The target is a DinB-like domain-containing protein from Fibrella, and the binder is a 76-residue minibinder made of short helices.

Target sequence: MQYVSSVIWTKIQAKVAYTTLCRYVWLNQTNSIRLMTLATARPDVLGAIQHITDWFNSPGLADAWTRPQGEKWTIEQEVAHLLRSTYGLVQLYGEPARVNWRPTDRPSRSYDEIVAQYNAGLEQLPPTTNAAIRETQPKSLVEQNTAWHQTLAAVEALLPTLSDMDLTGNTVWKHPILGPVTGLEMLFFTTHHTYHHLASLKRKQGNDER

Starting binder sequence: MEFTDEEVEAWRERMGGALRLQVEAGWDLTPDERAFLALVDAGESTETLRQHLRDHPALGSFLKNAWDAFVPPKNA

In silico complex, binder last:
Amino acid sequence: MQYVSSVIWTKIQAKVAYTTLCRYVWLNQTNSIRLMTLATARPDVLGAIQHITDWFNSPGLADAWTRPQGEKWTIEQEVAHLLRSTYGLVQLYGEPARVNWRPTDRPSRSYDEIVAQYNAGLEQLPPTTNAAIRETQPKSLVEQNTAWHQTLAAVEALLPTLSDMDLTGNTVWKHPILGPVTGLEMLFFTTHHTYHHLASLKRKQGNDER
Amino acid sequence: MEFTDEEVEAWRERMGGALRLQVEAGWDLTPDERAFLALVDAGESTETLRQHLRDHPALGSFLKNAWDAFVPPKNA
Repeated sequence: MQYVSSVIWTKIQAKVAYTTLCRYVWLNQTNSIRLMTLATARPDVLGAIQHITDWFNSPGLADAWTRPQGEKWTIEQEVAHLLRSTYGLVQLYGEPARVNWRPTDRPSRSYDEIVAQYNAGLEQLPPTTNAAIRETQPKSLVEQNTAWHQTLAAVEALLPTLSDMDLTGNTVWKHPILGPVTGLEMLFFTTHHTYHHLASLKRKQGNDER
Repeated sequence: MEFTDEEVEAWRERMGGALRLQVEAGWDLTPDERAFLALVDAGESTETLRQHLRDHPALGSFLKNAWDAFVPPKNA
């Protein structure tokens, strides 16, 4: 039975509000472990992306932008990497890419399983230097801040167009480390990856060049 | 599309390793990936691998433009 009345929309709004309230209470507990689920994945990935957006307003960032970090990426190089990977989400969920989605009845892995499997896979690969990635064209802080805001806006517009079944019922691509990933699994990966790089960027911002 | 020796040799090691892990996990490889891994396993030259990537632009473009976004170097 299809409901098109205000009663249907009121029930949906109440369910979303209840889920949001439970997550809000959990997030405000000082020693609670954060849990990512299907119910929270969309707001959680947007929250992660928003934290990078807020970080772009950090004092002193312009001075730190290209500061050498020894053998590690500069802040500029790391932001370029993060922007490419985050915009990849827009590309994977955009209309042109949906023809490549494959139906699946496999349950999505949990957030913790995705993180553990990704890290374990990276550890099994031979090390390389940054030499293969040093040929990216440099971009200014202003350019990348602008591109990041555009990426956030695109993700904000896109995620509400995808149902829970769209996210859990399809693999969206074959990740080189994680294998075929569902839309939900890709949101978990993106959230983890974003916070990993936020912590790294803040650490590099505090470093002093000698 | 241009590929440096350093890029191709890094991909020999890390993309080759990733494809090998995928085979061990039972995931299918695309024909281009399967052929690339076969060249890696045969110990083919940098130029042979480079030419394979030029001849298969979907794989070559992925490695050049997207690979490091999902498989970063260890000293990022």

The structures and the binding verdicts below are computed predictions of interface quality; no experiment stands behind them.

The site on the target combines helix residues (H81, R84, S85, G121, Q124), the loop from L125 to E135, strand residues W173 and K174, and the loop from H175 to P180. It offers greasy and aromatic surface beside charged groups. In the starting model, binder helix 1 lies along the L125 to E135 loop and reaches K174, where the side chains of Q22 and E33 also meet the target. Helix 4 and the tail after it cover W73, H81, W173 and P176. Each round tests its replacements on the incumbent, the best design so far.

### Round 1: positions 13, 68 and 75

Problem: Three replacements arrive together: E to K at position 13 in helix 1, D to W at position 68 in helix 4, and N to D at position 75 in the tail. Do they help?

Solution: The trio is predicted to boost binding, and it becomes the incumbent. D68 formed a salt bridge with the target's R84; W68 gives that up but packs on A80, H81, R84, I133 and E135, and its backbone still hydrogen-bonds to H81. K13 stays on P126, while D75 loses N75's hydrogen bond to the backbone of E71. The broad aromatic surface of W68 may matter most, but the three were never separated.

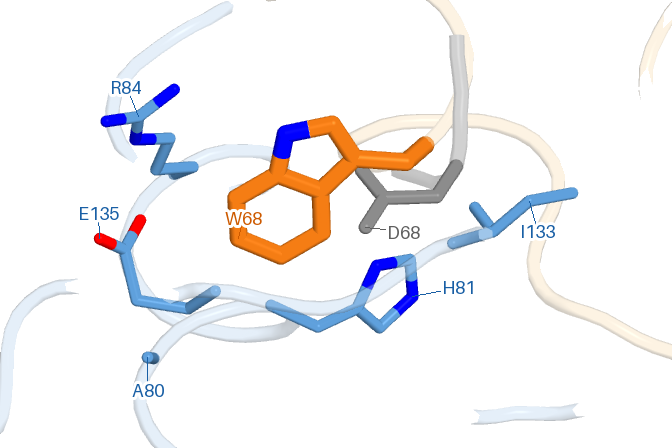
D to W at position 68, with the old side chain gray, the new one orange and target residues A80, H81, R84, I133 and E135 blue. These views use one predicted model apiece and draw its polar contacts as dashes; the text counts only contacts that most of the models share.

### Round 2: position 14

Problem: R14 sits mid-helix 1, facing the target's L125 loop. What does R to Y at position 14 do?

Solution: This variant is expected to be a much weaker binder, so the incumbent stays. R14 packs on L125, T128 and I133. Y14 packs on P126 and T128 and hydrogen-bonds to the backbone of T128, but the whole binder shifts and K13 leaves P126. Tyrosine's rigid ring probably fits this loop less well than arginine's long, flexible chain.

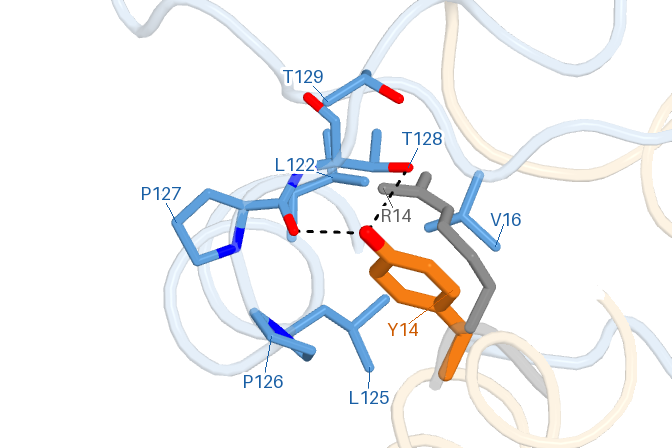
R to Y at position 14, with target residues V16, L122, L125, P126, P127, T128 and T129.

### Round 3: position 56

Problem: H56 lies in a binder loop. Does H to N at position 56 change anything?

Solution: Predicted binding is essentially unchanged, and the incumbent is kept. Neither side chain has a lasting contact with the target, which probably explains the indifference.

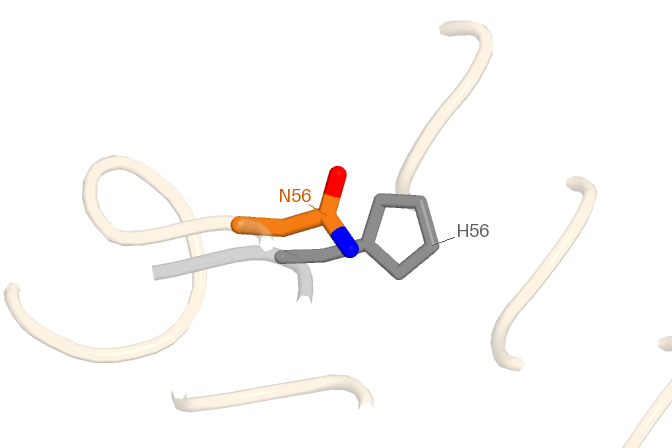
H to N at position 56, with no target residue close enough to be drawn.

### Round 4: positions 21, 69 and 74

Problem: Now L to W at position 21 in helix 1 is combined with A to V at position 69 in helix 4 and K to A at position 74 in the tail. Is the sum a gain?

Solution: By the score the combination is far inferior, and it is dropped. W21 actually adds contacts, reaching A120 and I177 as well as G121 and Q124. Elsewhere there are losses: A74 cannot make K74's salt bridge with E123, and V69 trades its place by R84 and S85, and a backbone hydrogen bond to H81, for W173. Losing a charge pair is a plausible cost, though the blame cannot be divided.

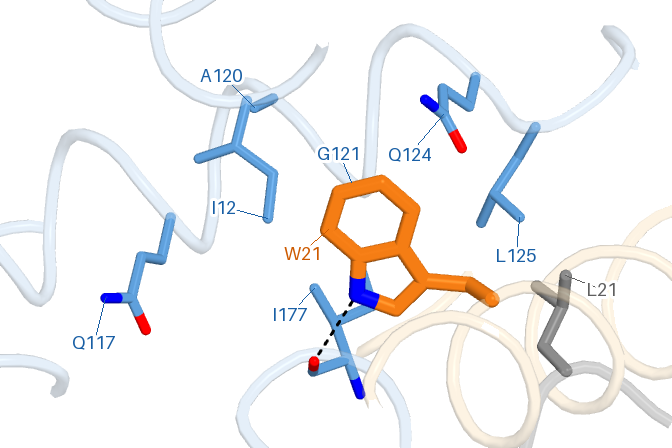
L to W at position 21, with target residues I12, Q117, A120, G121, Q124, L125 and I177.

### Round 5: position 71

Problem: V71 follows helix 4, close to the target's P176 loop. How does V to R at position 71 fare?

Solution: Predicted binding is much weaker, and the incumbent holds. V71 packs on P176 and I177; R71 abandons both for H196, packing and hydrogen-bonding there, as the binder shifts. A long, charged side chain likely suits this greasy patch poorly.

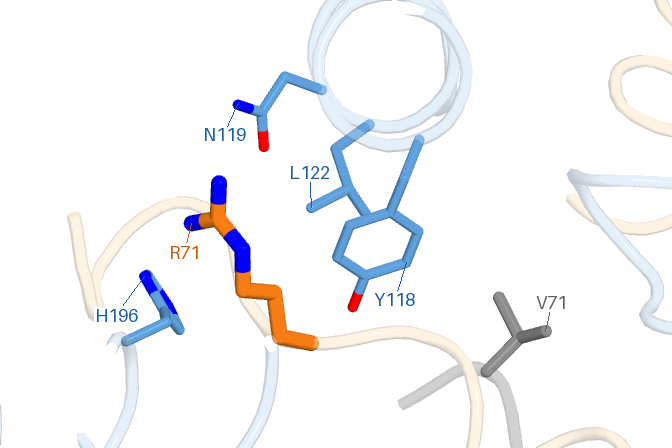
V to R at position 71, with the old binder laid onto the new pose and target residues Y118, N119, L122 and H196.

### Round 6: position 7

Problem: E7 is near the start of helix 1, at the edge of the site. Would a greasy side chain, E to L at position 7, serve better?

Solution: It is expected to be a weaker binder, and is not carried forward. Both side chains only graze A132, so the direct contacts explain little. The binder does shift, and W68 loses A80, E135 and its backbone hydrogen bond to H81.

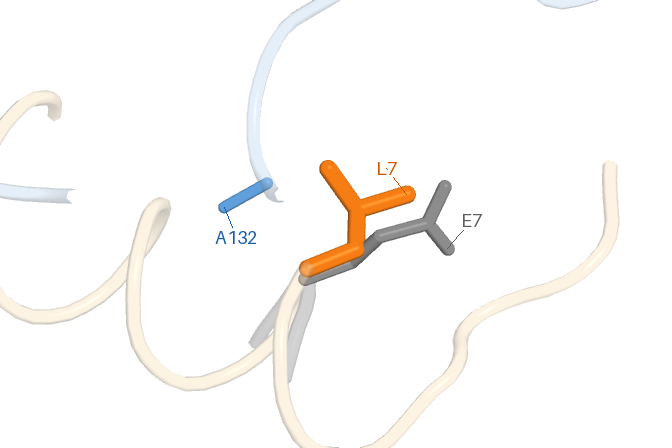
E to L at position 7, with target residue A132.

### Round 7: position 27

Problem: W27 sits in the loop after helix 1, beside the target's L178 to P180 stretch. Can a smaller greasy residue, W to L at position 27, replace it?

Solution: The replacement is predicted to diminish binding severely, and the incumbent remains. W27 packs on L178, G179 and P180; with L27 the model finds no placement it can trust, so no new contacts can be read. Leucine is smaller and lacks the flat aromatic face, which may leave this patch poorly covered.

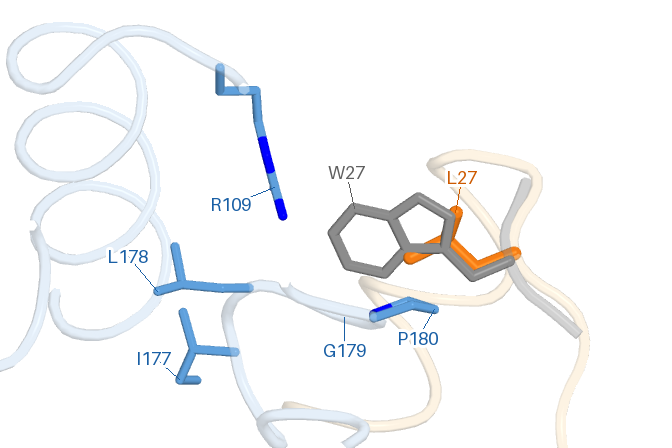
W to L at position 27, with the variant laid onto the earlier design's pose and target residues R109, I177, L178, G179 and P180.

### Round 8: positions 11, 67 and 75

Problem: W to E at position 11 in helix 1, W to Y at position 67 in helix 4 and D to N at position 75 in the tail are tried together. What follows?

Solution: This triple is far inferior by the score, and is set aside. Its predicted placement is unreliable, so the new contacts are unknown. In the incumbent, W11 has no lasting target contact, W67 lightly touches I133 and P176, and D75 lightly touches K72 and N130. None of that singles out a culprit.

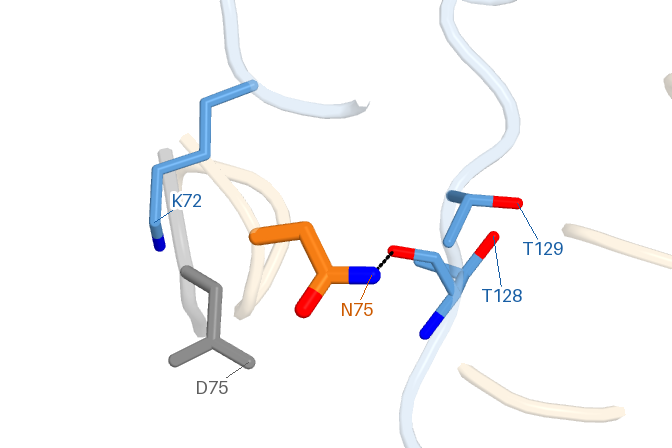
D to N at position 75, with target residues K72, T128 and T129.

### Round 9: position 7

Problem: Position 7 returns, this time keeping the charge but shortening the side chain: E to D. Is that enough?

Solution: No; the variant is expected to be a weaker binder, and the incumbent stands. D7 leaves A132 and sits near E135, a like charge. Repulsion there may contribute, while A10 also loses I133 and W68 loses E135.

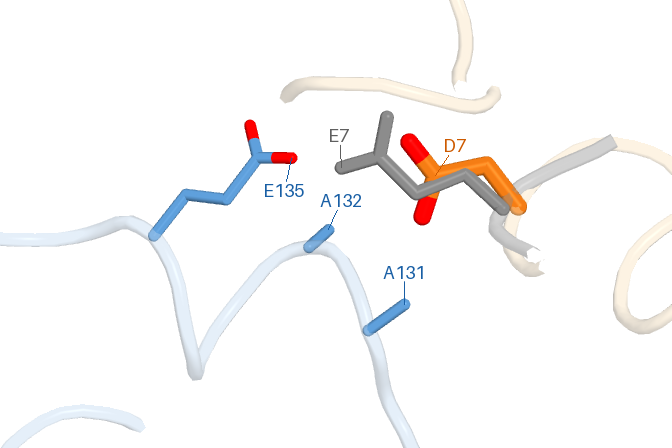
E to D at position 7, with target residues A131, A132 and E135.

### Round 10: positions 13, 21 and 62

Problem: Two helix 1 replacements, K to E at position 13 and L to Y at position 21, join F to S at position 62 in helix 4. Does the set pay off?

Solution: Predicted binding is much weaker, so nothing changes hands. E13 keeps P126, and Y21 keeps G121 and Q124 while adding I177. S62, however, loses F62's packing on W173 and P176. A small polar side chain cannot fill an aromatic's space, a likely part of the cost, though the trio is not separated here.

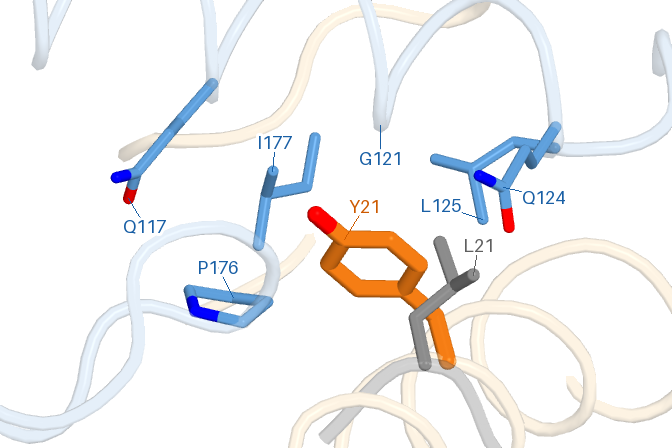
L to Y at position 21, with target residues Q117, G121, Q124, L125, P176 and I177.

### Round 11: positions 10, 14 and 28

Problem: A to E at position 10 and R to M at position 14, both in helix 1, come with D to P at position 28 in the next loop. Stronger or weaker?

Solution: The set is weaker by prediction, and the incumbent survives. E10 gains hydrogen bonds to T128 and T129 but loses A10's packing on I133. M14 keeps L125 and T128 yet also drops I133, and P28 retains the backbone hydrogen bond to K174. Less greasy contact with I133 may outweigh the new polar ones.

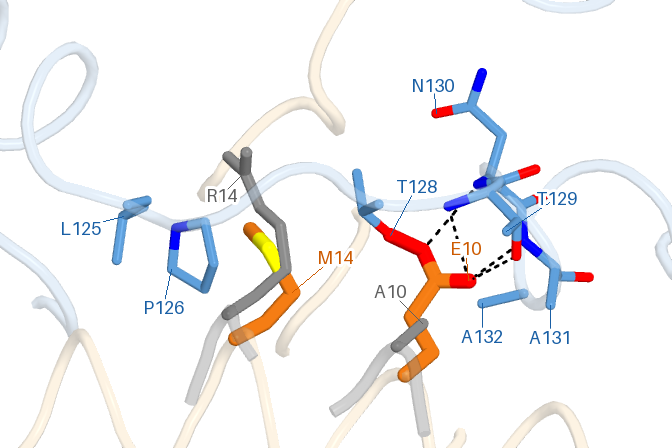
R to M at position 14 and A to E at position 10, with target residues L125, P126, T128, T129, N130, A131 and A132.

### Round 12: positions 7, 65 and 76

Problem: E to R at position 7 in helix 1, N to S at position 65 in helix 4 and A to Y at position 76, the last residue, are made at once. Do they improve the fit?

Solution: They are predicted to diminish binding, and are not kept. R7 hydrogen-bonds to the backbone of R134, and Y76 adds E78, H196 and H197 to its packing on W73. Yet S65 loses N65's light touch on R84, and W68 loses A80 and H81. The gains are visible; why they fall short is not clear.

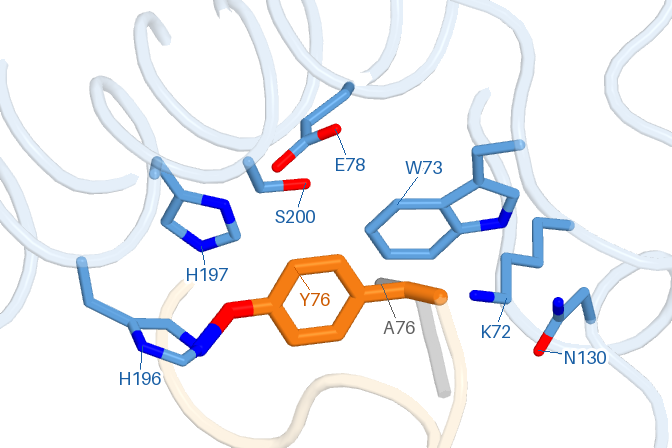
A to Y at position 76, with target residues K72, W73, E78, N130, H196, H197 and S200.

### Round 13: position 71

Problem: Position 71 is revisited with a slightly larger greasy side chain, V to I. Does it matter?

Solution: Hardly: the two designs are predicted to bind about equally well, and the incumbent is retained. I71 moves from P176 and I177 to a light touch on L122 and L125. Staying greasy and uncharged may be what makes the swap tolerable.

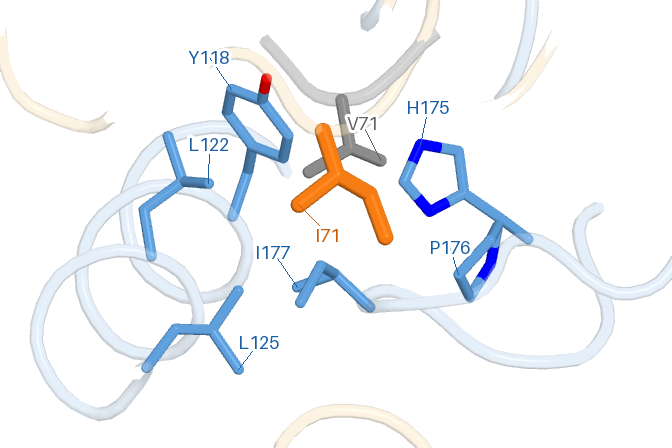
V to I at position 71, with target residues Y118, L122, L125, H175, P176 and I177.

### Round 14: position 62

Problem: F to L at position 62 in helix 4 is tested alone. Is any greasy residue sufficient?

Solution: Apparently not, since L62 is inferior by the score and the incumbent stays. F62 packs on W173 and P176; L62 only brushes W173. The loss of aromatic surface is a reasonable explanation.

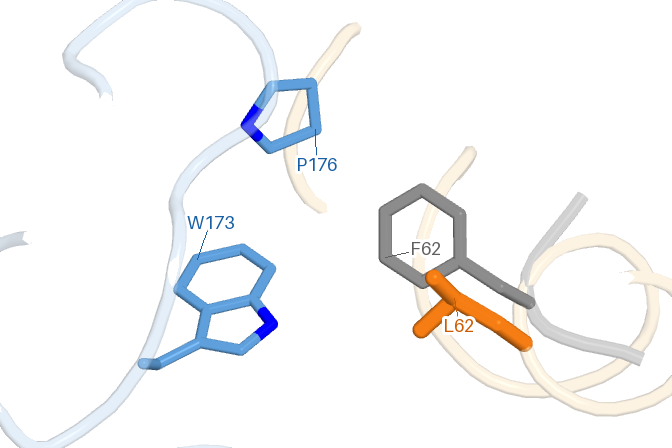
F to L at position 62, with target residues W173 and P176.

### Round 15: positions 6, 21 and 70

Problem: E to A at position 6 and L to D at position 21, in helix 1, accompany F to E at position 70 in helix 4. Can the interface absorb them?

Solution: Predicted binding is far weaker, and the trio is rejected. No trustworthy placement emerges. The incumbent's F70 packs on S85, W173 and M186, and its L21 on G121 and Q124. Putting acids at two packed, greasy positions is a likely problem, but the shares are unknown.

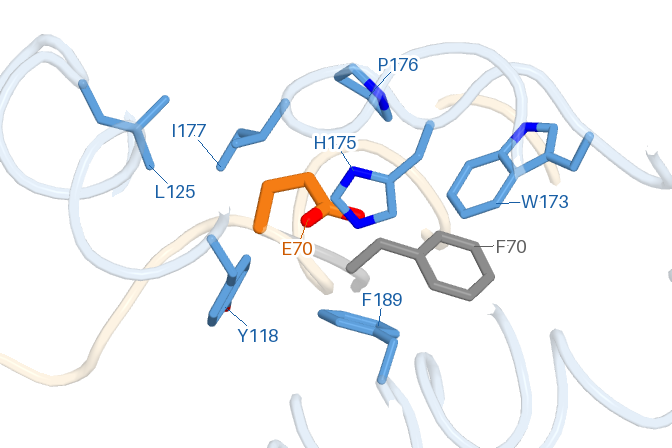
F to E at position 70, with target residues Y118, L125, W173, H175, P176, I177 and F189.

### Round 16: position 6

Problem: E6 lies near the start of helix 1, by the target's A132. What does reversing its charge, E to R at position 6, do?

Solution: The variant is expected to be a much weaker binder, leaving the incumbent in place. R6 still only skims the target, at A131 and A132, while W68 loses A80 and E135. These contacts do not account for so large a drop.

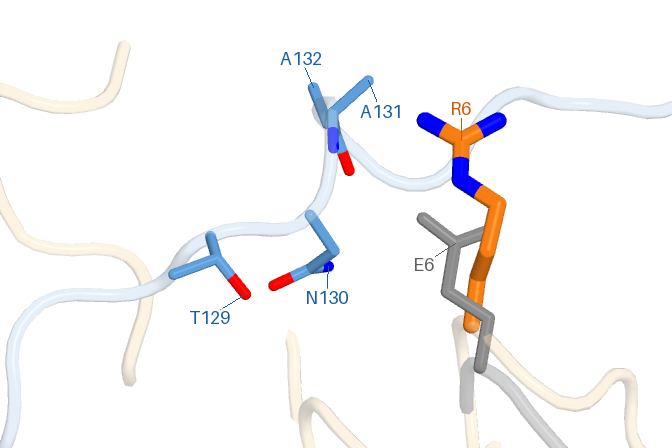
E to R at position 6, with target residues T129, N130, A131 and A132.

### Round 17: position 67

Problem: W67 sits in helix 4, beside W68. What happens with a smaller aromatic, W to F at position 67?

Solution: Predicted binding is much stronger, and F67 joins the incumbent. Its own contacts barely change: both side chains lightly touch I133 and P176. The R14 side chain gains a hydrogen bond to the backbone of L125. The smaller ring may simply fit better, but the contacts leave most of the gain unexplained.

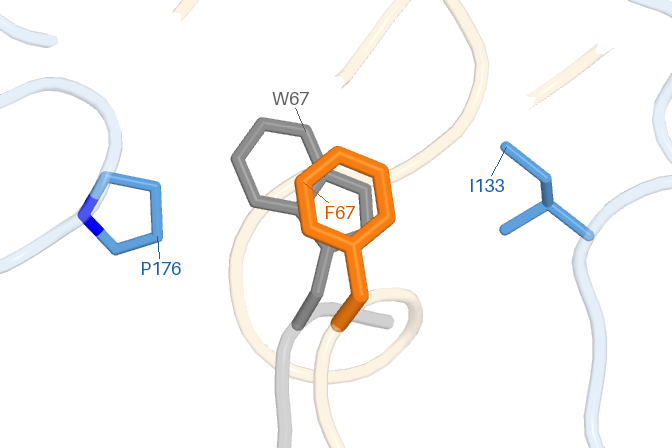
W to F at position 67, with target residues I133 and P176.

### Round 18: position 18

Problem: A18 is in helix 1, against the target's P176. Does a bulkier residue, A to V at position 18, help?

Solution: It is far inferior by the score, and the incumbent is unchanged. V18 keeps P176 and adds L125, but R14 loses its hydrogen bond to the L125 backbone, A10 loses I133 and P72 loses W73. The extra bulk may crowd a tight spot.

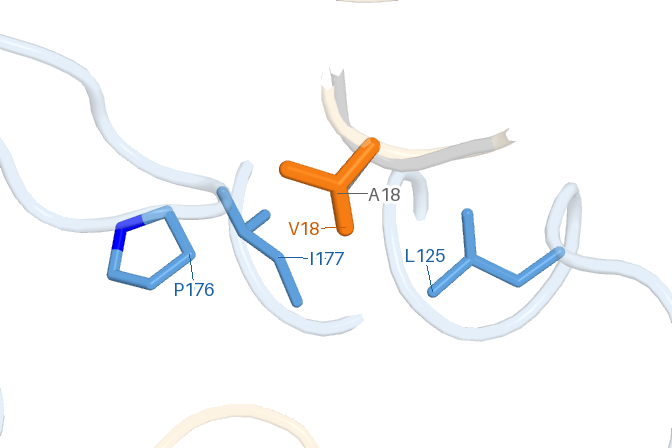
A to V at position 18, with target residues L125, P176 and I177.

The overall best is therefore the design from round 17, predicted to be a far stronger binder than the start. It carries K13, F67, W68 and D75.

Final binder sequence: MEFTDEEVEAWRKRMGGALRLQVEAGWDLTPDERAFLALVDAGESTETLRQHLRDHPALGSFLKNAFWAFVPPKDA

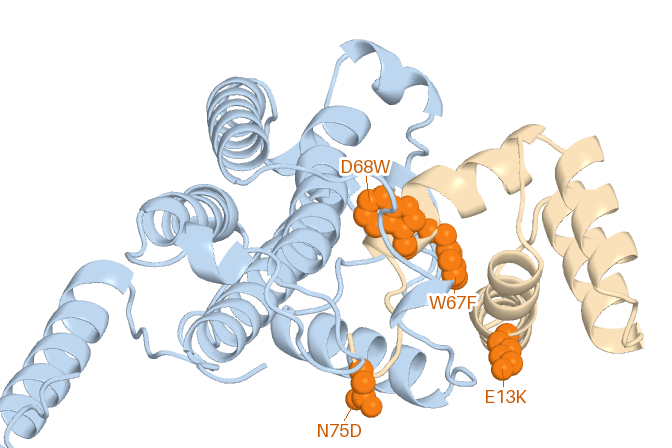
The whole final complex, with the target pale blue, the binder pale orange and the side chains that differ from the start shown as orange spheres.

### What this target wants from a binder

The predictions favor aromatic side chains at several places: W27 over L178 to P180, and F62 over W173 and P176, where leucine does worse in each case. W68 across H81 and R84 looks valuable too, though it arrived with two other replacements. At position 67, F is favored over W.

Near P176 and I177, position 71 accepts V or I but not R. Position 18 favors small A over V. In helix 1, R14 is favored over Y, and M did no better in a mixed set. E6 and E7 are best left alone: every replacement tried there scored worse, some in combinations, for reasons the contacts do not show. Q22 and E33 meet K174 with polar and acidic groups that look suitable, but neither was tested.

Avoid, then, shrinking the aromatics that cover the target, or placing charge on its greasy patches. Added contacts alone are no guide: several weaker variants gained some while losing others.